User: The target is nucleoid-associated protein KDA52_24725 from Planctomycetota.

Target sequence: MFKGLGNIAGIMKSAQQLQDRMGAMNDALAELRVEGTAGGGMVKIEATAQQKVTGCQIEEAIFAAGDREMIEELIVSAVNQALEKAKQAQAEQMSRMAGDLNLPGLGDMMQKFGMGGVPDDDDSSQTDEP

Starting nanobody, numbered sequentially: QVQLVESGGGLVQAGGSLRLSCAASGSTLSLAYMGWYRQAPGKQREVVATSIDENIHLYADSVKGRFTISRDNDKNTVDLQMNNLKPEDTADYYCRAKFQDRYGDFYSYWGQGTQVTVSS

Predicted starting complex, target first:
Amino acid sequence: MFKGLGNIAGIMKSAQQLQDRMGAMNDALAELRVEGTAGGGMVKIEATAQQKVTGCQIEEAIFAAGDREMIEELIVSAVNQALEKAKQAQAEQMSRMAGDLNLPGLGDMMQKFGMGGVPDDDDSSQTDEP
Amino acid sequence: QVQLVESGGGLVQAGGSLRLSCAASGSTLSLAYMGWYRQAPGKQREVVATSIDENIHLYADSVKGRFTISRDNDKNTVDLQMNNLKPEDTADYYCRAKFQDRYGDFYSYWGQGTQVTVSS
Repeated sequence: MFKGLGNIAGIMKSAQQLQDRMGAMNDALAELRVEGTAGGGMVKIEATAQQKVTGCQIEEAIFAAGDREMIEELIVSAVNQALEKAKQAQAEQMSRMAGDLNLPGLGDMMQKFGMGGVPDDDDSSQTDEP
Repeated sequence: QVQLVESGGGLVQAGGSLRLSCAASGSTLSLAYMGWYRQAPGKQREVVATSIDENIHLYADSVKGRFTISRDNDKNTVDLQMNNLKPEDTADYYCRAKFQDRYGDFYSYWGQGTQVTVSS
């Protein structure tokens, strides 16, 4: 629809807004935490909503009683759960952003095709800087 | 110089509500986003909520459904409505604003913090 309107200024403004907001969103998601668990919570994996694993906690009791292969399987399971939660958080925020820019269907399309990770990194090298 | 002025902290019973407010001033740079962070004693500072613009917000899982961030671009303010407060919400709460220059670089500024105490 908007391609055939001839309103190039409006289309370009919407595209610029989307890119700016994707950049800010990507920068903000690096600080948002999710948690995956396995073994009833005896293994916990922390990750960012950008799908970077940042921590692992394993309850002492499982070391004392468990075999190594069980612990390894629980770690893999918890990691996959954490990463899936991160992917879901990204997809949810991208869907909300598309809806707020009055681009209906974009958020659904991005979620449906698994495009939760918008490829943009606002330069975050100055995260806290002086 | 950029200044962030926070208000609204205090002591409240569990189940109660507080509203934090933060106003940013003193910058000629474009405001990219604002947010609220908290730090409990002995813990690392964590993000609570971030407002990318008036309609796009991020929330930590621990506060979803209870806290609402809102942003007023005319005043460069961000508010955090905290409902159904729990003792584990007790912390120093900090406002943060990120500004962006014409080259796309971000500059981050923090408020001095406001204490929220939730008693059982």

Expert: Everything said here about structures and binding comes from computational prediction, not measurement.

User: The first step mutates binder isoleucine 52 to tryptophan and asparagine 55 to arginine. Ile52 rests against target Arg21, Ala24 and Met25, while Asn55 grazes target Asp100. How does this CDR2 pair change affinity?

Expert: It probably lowers it, so the starting design remains the incumbent. No reliable pose emerges. Tryptophan may be too bulky against the target helix, but either mutation could be responsible.

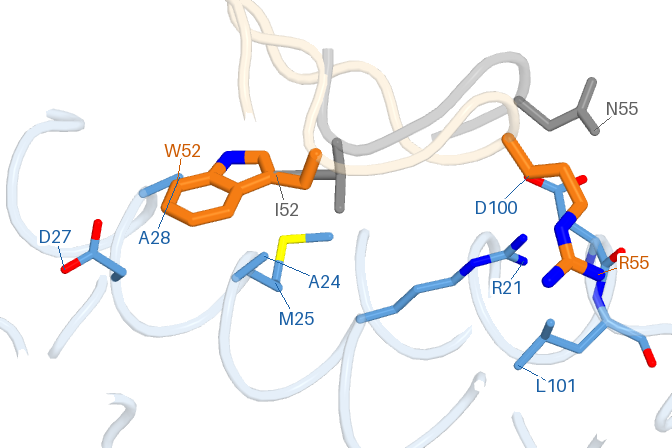
Isoleucine 52 to tryptophan and asparagine 55 to arginine on the earlier pose, old side chains gray and new orange, with target residues including Arg21, Met25 and Asp100 blue. In every panel, a dashed line is a polar contact in that particular model; only those that persist from model to model count as bonds in the text.

User: Weaker or stronger: the binder with asparagine 55 to threonine and tyrosine 59 to leucine? These CDR2 residues only brush target Asp100 and Leu32, respectively.

Expert: Weaker, by prediction, and the incumbent stays. The variant cannot be placed confidently, and such light contacts don't explain the loss.

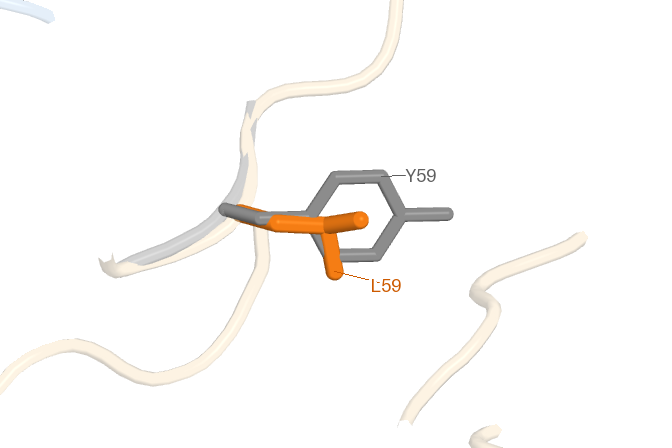
Tyrosine 59 to leucine on the earlier pose, with no target residue close enough to draw.

User: Is binding impaired by alanine 32 to tryptophan in CDR1 and tyrosine 103 to aspartate in CDR3? Neither original residue touches the target consistently.

Expert: No, predicted binding is enhanced, making this the incumbent. Trp32 lies against target Asp20, Gly23 and Ala24 and hydrogen-bonds to Asp27. The small glycine and alanine plausibly leave room for its broad ring. Binder Asp103 makes no lasting contact, though it may still contribute.

The pose also shifts: binder Tyr33 moves its hydrogen bond from target Asp27 to Glu31, and binder Ile52 and Leu58 lose target Arg21 and Met25, respectively.

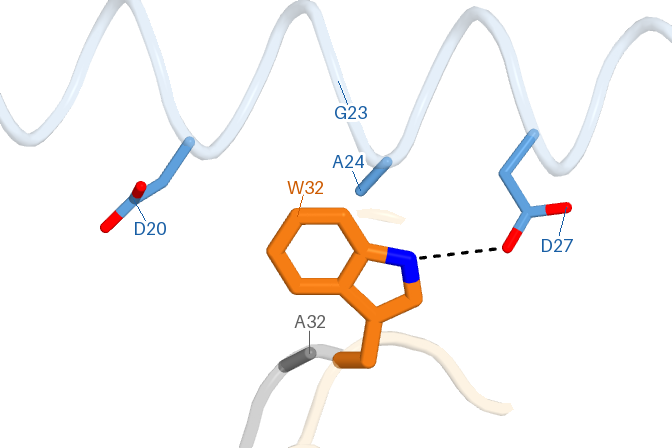
Alanine 32 to tryptophan beside target Asp20, Gly23, Ala24 and Asp27.

User: Next come binder tyrosine 33 to glycine, aspartate 53 to serine and isoleucine 56 to leucine. Besides its hydrogen bond, Tyr33 covers target Ala24, Asp27 and Ala28. Asp53 forms a salt bridge with target Arg21, and Ile56 touches target Arg21 and Met97. Tighter, looser or the same?

Expert: Much looser in the model, with no dependable pose, so the incumbent holds. Removing Tyr33's side chain probably leaves a gap, although the three effects cannot be separated.

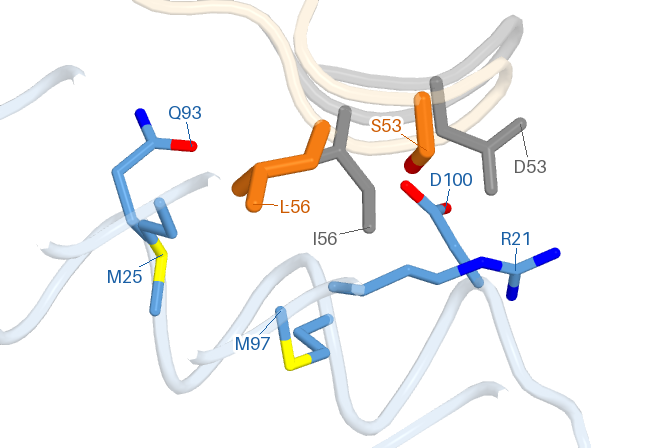
Isoleucine 56 to leucine and aspartate 53 to serine, overlaid near target Arg21 and Met97.

User: How do binder isoleucine 56 to tyrosine and arginine 96 to leucine change affinity? Ile56 meets target Arg21 and Met97, and CDR3's Arg96 pairs with target Glu31.

Expert: They probably lower it, and neither is kept. Tyr56 retains both contacts and adds target Asp100, while binder Leu58 regains target Met25. Leu96, however, has no steady partner. Losing the salt bridge likely outweighs the extra packing.

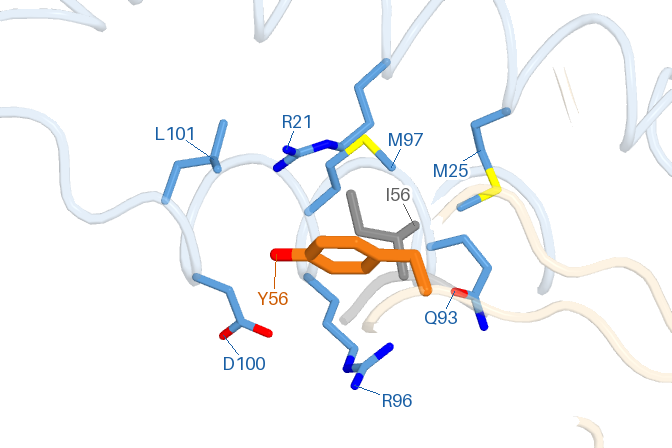
Isoleucine 56 to tyrosine near target Arg21, Met97 and Asp100.

User: Weaker or stronger: the binder with asparagine 55 to glutamate and histidine 57 to threonine? They currently make backbone hydrogen bonds to target Arg96 and Gln93, respectively.

Expert: Far weaker, as computed, leaving the incumbent in place. The pose is uncertain. Glutamate might repel target Asp100, or either mutation might reshape the CDR2 backbone.

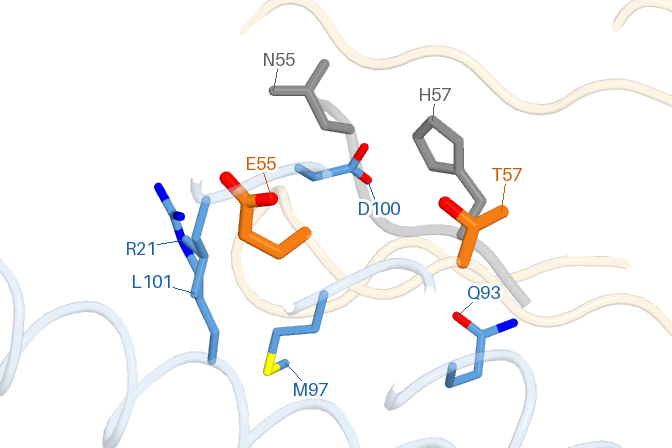
Asparagine 55 to glutamate and histidine 57 to threonine, overlaid near target Gln93 and Asp100.

User: Is binding impaired by binder tyrosine 33 to phenylalanine and asparagine 55 to leucine? Tyr33 lies on the helix and bonds to target Glu31; Asn55's backbone bonds to target Arg96.

Expert: Yes, predicted binding suffers badly, so both are dropped. No convincing pose appears. Phenylalanine lacks the hydroxyl that reaches Glu31, but leucine disturbing the CDR2 turn is also plausible.

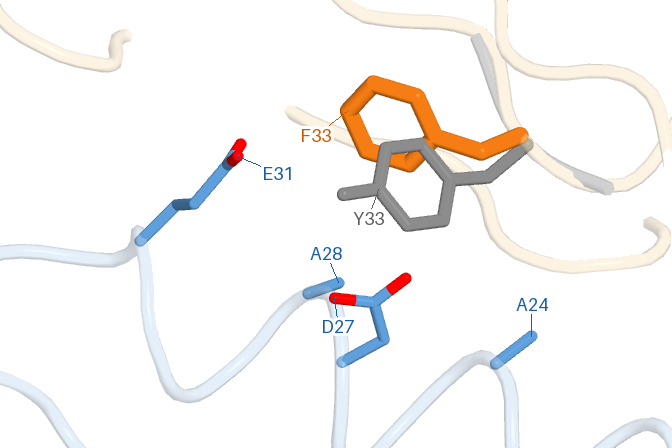
Tyrosine 33 to phenylalanine, overlaid beside target Ala24, Asp27, Ala28 and Glu31.

User: Now tyrosine 33 to phenylalanine comes with isoleucine 52 to aspartate. Binder Tyr33 has the same contacts, and Ile52 sits against target Ala24 and Met25. Tighter, looser or the same?

Expert: Much looser, the prediction says, and the incumbent stands. The placement is unresolved, but burying a charge against alanine and methionine is likely costly. Phenylalanine may share the blame.

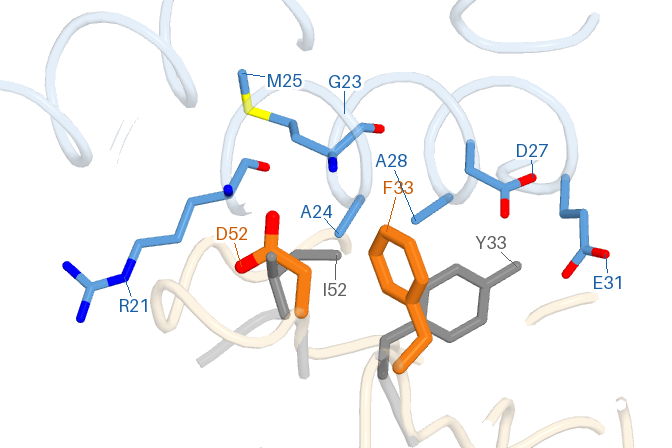
Tyrosine 33 to phenylalanine and isoleucine 52 to aspartate, overlaid near target Ala24, Met25 and Glu31.

User: How does affinity respond to binder tyrosine 33 to leucine, lysine 98 to arginine and phenylalanine 106 to isoleucine? Tyr33 still spans the helix to target Glu31. In CDR3, Lys98 pairs with target Asp27, and Phe106 has no regular contact.

Expert: It probably rises, and this becomes the incumbent. Leu33 keeps the packing against target Ala24, Asp27 and Ala28 without the hydrogen bond. Arg98 bridges to target Glu31 instead of Asp27, perhaps compensating, while Ile106 makes no stable contact. Tyrosine thus looks dispensable here, though no single mutation earns the credit.

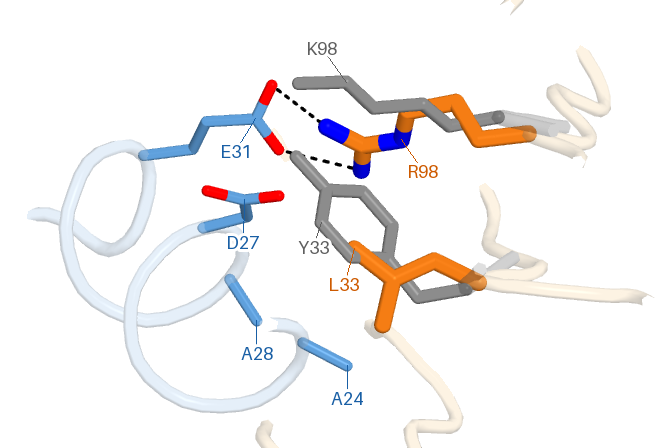
Tyrosine 33 to leucine and lysine 98 to arginine beside target Ala24, Asp27, Ala28 and Glu31.

User: Weaker or stronger: the binder with isoleucine 56 to glutamine and glycine 104 to aspartate? Ile56 now touches only target Met97; Gly104 has no steady partner.

Expert: Far weaker by prediction, with no trustworthy pose, so neither carries forward. Glutamine may cost hydrophobic contact, or CDR3 may need glycine's flexibility.

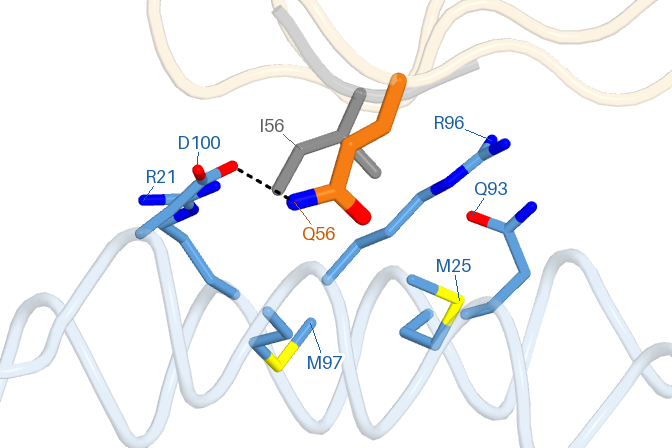
Isoleucine 56 to glutamine near target Arg21, Gln93 and Met97.

User: Is binding impaired by binder asparagine 55 to aspartate and leucine 58 to threonine? Asn55 skims target Asp100, and Leu58 nestles against target Ala28, Leu29 and Gln93.

Expert: Yes, severely in the model, and the incumbent remains. Without a settled pose, the reasons are tentative: aspartate could repel Asp100, and small, polar threonine could underfill a largely hydrophobic patch.

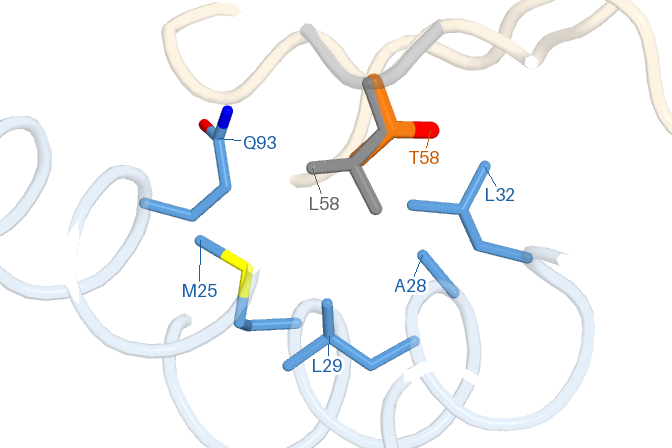
Leucine 58 to threonine, overlaid near target Ala28, Leu29 and Gln93.

User: What is the verdict on binder threonine 50 to isoleucine, isoleucine 56 to glutamine and glycine 104 to aspartate? Thr50 in CDR2 touches target Ala28, Ile56 touches target Met97, and Gly104 lacks a consistent contact.

Expert: Much looser binding is expected, so the incumbent is unchanged. The pose is again unclear. Adding Ile50 fails to rescue the other two mutations.

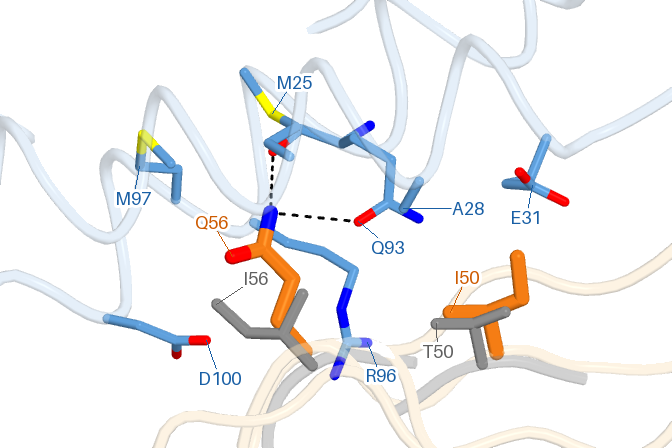
Isoleucine 56 to glutamine and threonine 50 to isoleucine near target Ala28, Gln93 and Met97.

User: How do binder aspartate 53 to alanine and isoleucine 56 to glutamine change affinity? Asp53 bridges to target Arg21 but lies near the like-charged target Asp100. Ile56 rests on target Met97.

Expert: They probably raise it greatly, giving a new incumbent. Ala53 still touches Arg21. Gln56 hydrogen-bonds to target Arg21 and Gln93, including the latter's backbone, and leans on target Arg96 and Met97. Binder His57 regains its backbone bond to Gln93.

This network and relief of charge repulsion plausibly outweigh the lost salt bridge. Glutamine's earlier losses may therefore reflect binder Asp104, or the retained Asp53.

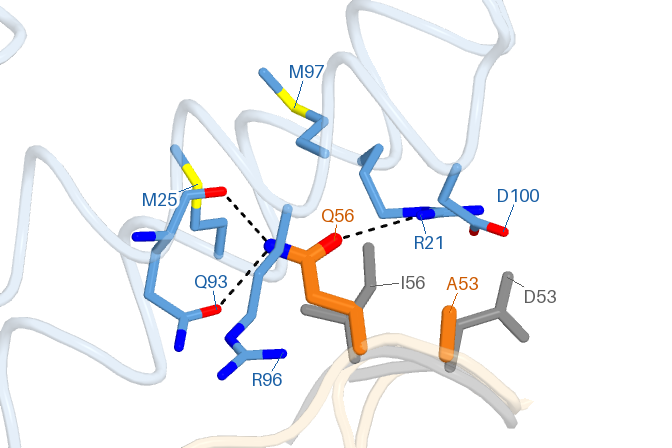
Isoleucine 56 to glutamine and aspartate 53 to alanine near target Arg21, Gln93 and Asp100.

User: Weaker or stronger: the binder with leucine 29 to phenylalanine, threonine 50 to isoleucine and leucine 58 to valine? CDR1's Leu29 has no persistent contact, Thr50 meets target Ala28, and Leu58 reaches target Ala28, Leu29, Leu32 and Gln93.

Expert: Far weaker, as modelled, so the incumbent stays. Phe29 finds no partner and Ile50 keeps Ala28, but Val58 retains only Gln93. Binder Trp32 also loses its packing against target Asp20, Gly23 and Ala24. Valine is probably too short for the hydrophobic patch.

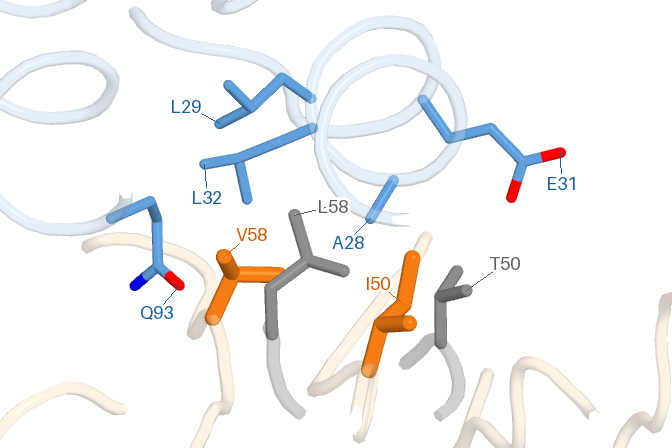
Leucine 58 to valine and threonine 50 to isoleucine near target Ala28, Leu29, Leu32 and Gln93.

User: Is binding impaired when threonine 50 to isoleucine and leucine 58 to valine come with leucine 31 to isoleucine instead? Binder Leu31, in CDR1, has no steady contact; the others start as before.

Expert: Yes, predicted binding falls sharply, and none is kept. Ile31 gains no contact, Ile50 touches target Ala28, and Val58 again holds only target Gln93. In the framework, Val47 loses target Leu32 and Lys64 its salt bridge with target Glu92. The shared pair is the likely cause, with the contacts pointing toward valine.

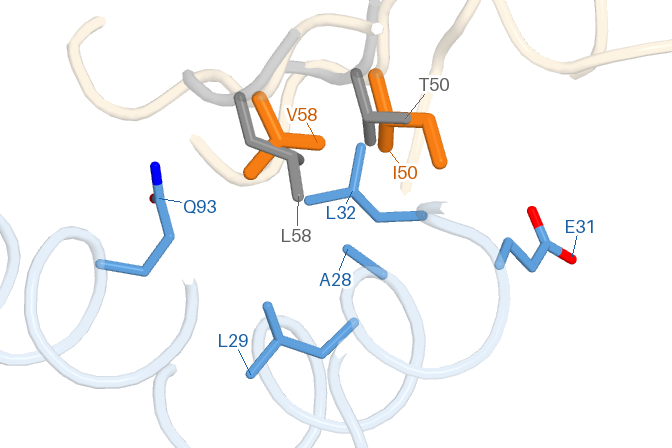
Leucine 58 to valine and threonine 50 to isoleucine beside target Ala28, Leu32 and Gln93.

User: Which design is best overall, and what does this target want?

Expert: The incumbent from step thirteen is predicted to bind far better than the start, with a confident interface. It carries Trp32, Leu33, Ala53, Gln56, Arg98, Asp103 and Ile106.

Its sequence: QVQLVESGGGLVQAGGSLRLSCAASGSTLSLWLMGWYRQAPGKQREVVATSIAENQHLYADSVKGRFTISRDNDKNTVDLQMNNLKPEDTADYYCRARFQDRDGDIYSYWGQGTQVTVSS

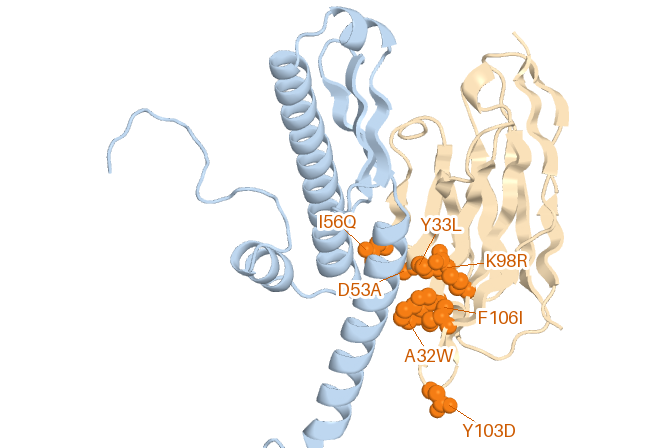
The final complex, target pale blue and binder pale orange, with mutated side chains as orange spheres.

The predictions favor hydrophobic cover from target Asp20 to Leu32: a broad ring at binder position 32, leucine at 33, isoleucine at 52 and leucine's full reach at 58, supported by Val47 and Thr50.

They also favor matched polar partners. Binder Tyr37, Arg96 and Arg98 engage target Glu31, while glutamine at 56, alongside a small neutral residue at 53, links target Arg21 and Gln93. Binder Asn55, His57 and Lys64 meet target Asp100, Gln93 and Glu92, respectively.

They disfavor bulk or charge at binder position 52, shorter side chains at 58, glycine or phenylalanine at 33, isoleucine at 50, aspartate at 104, and replacing Asn55 or Arg96. Every step combines mutations, so each preference remains an inference.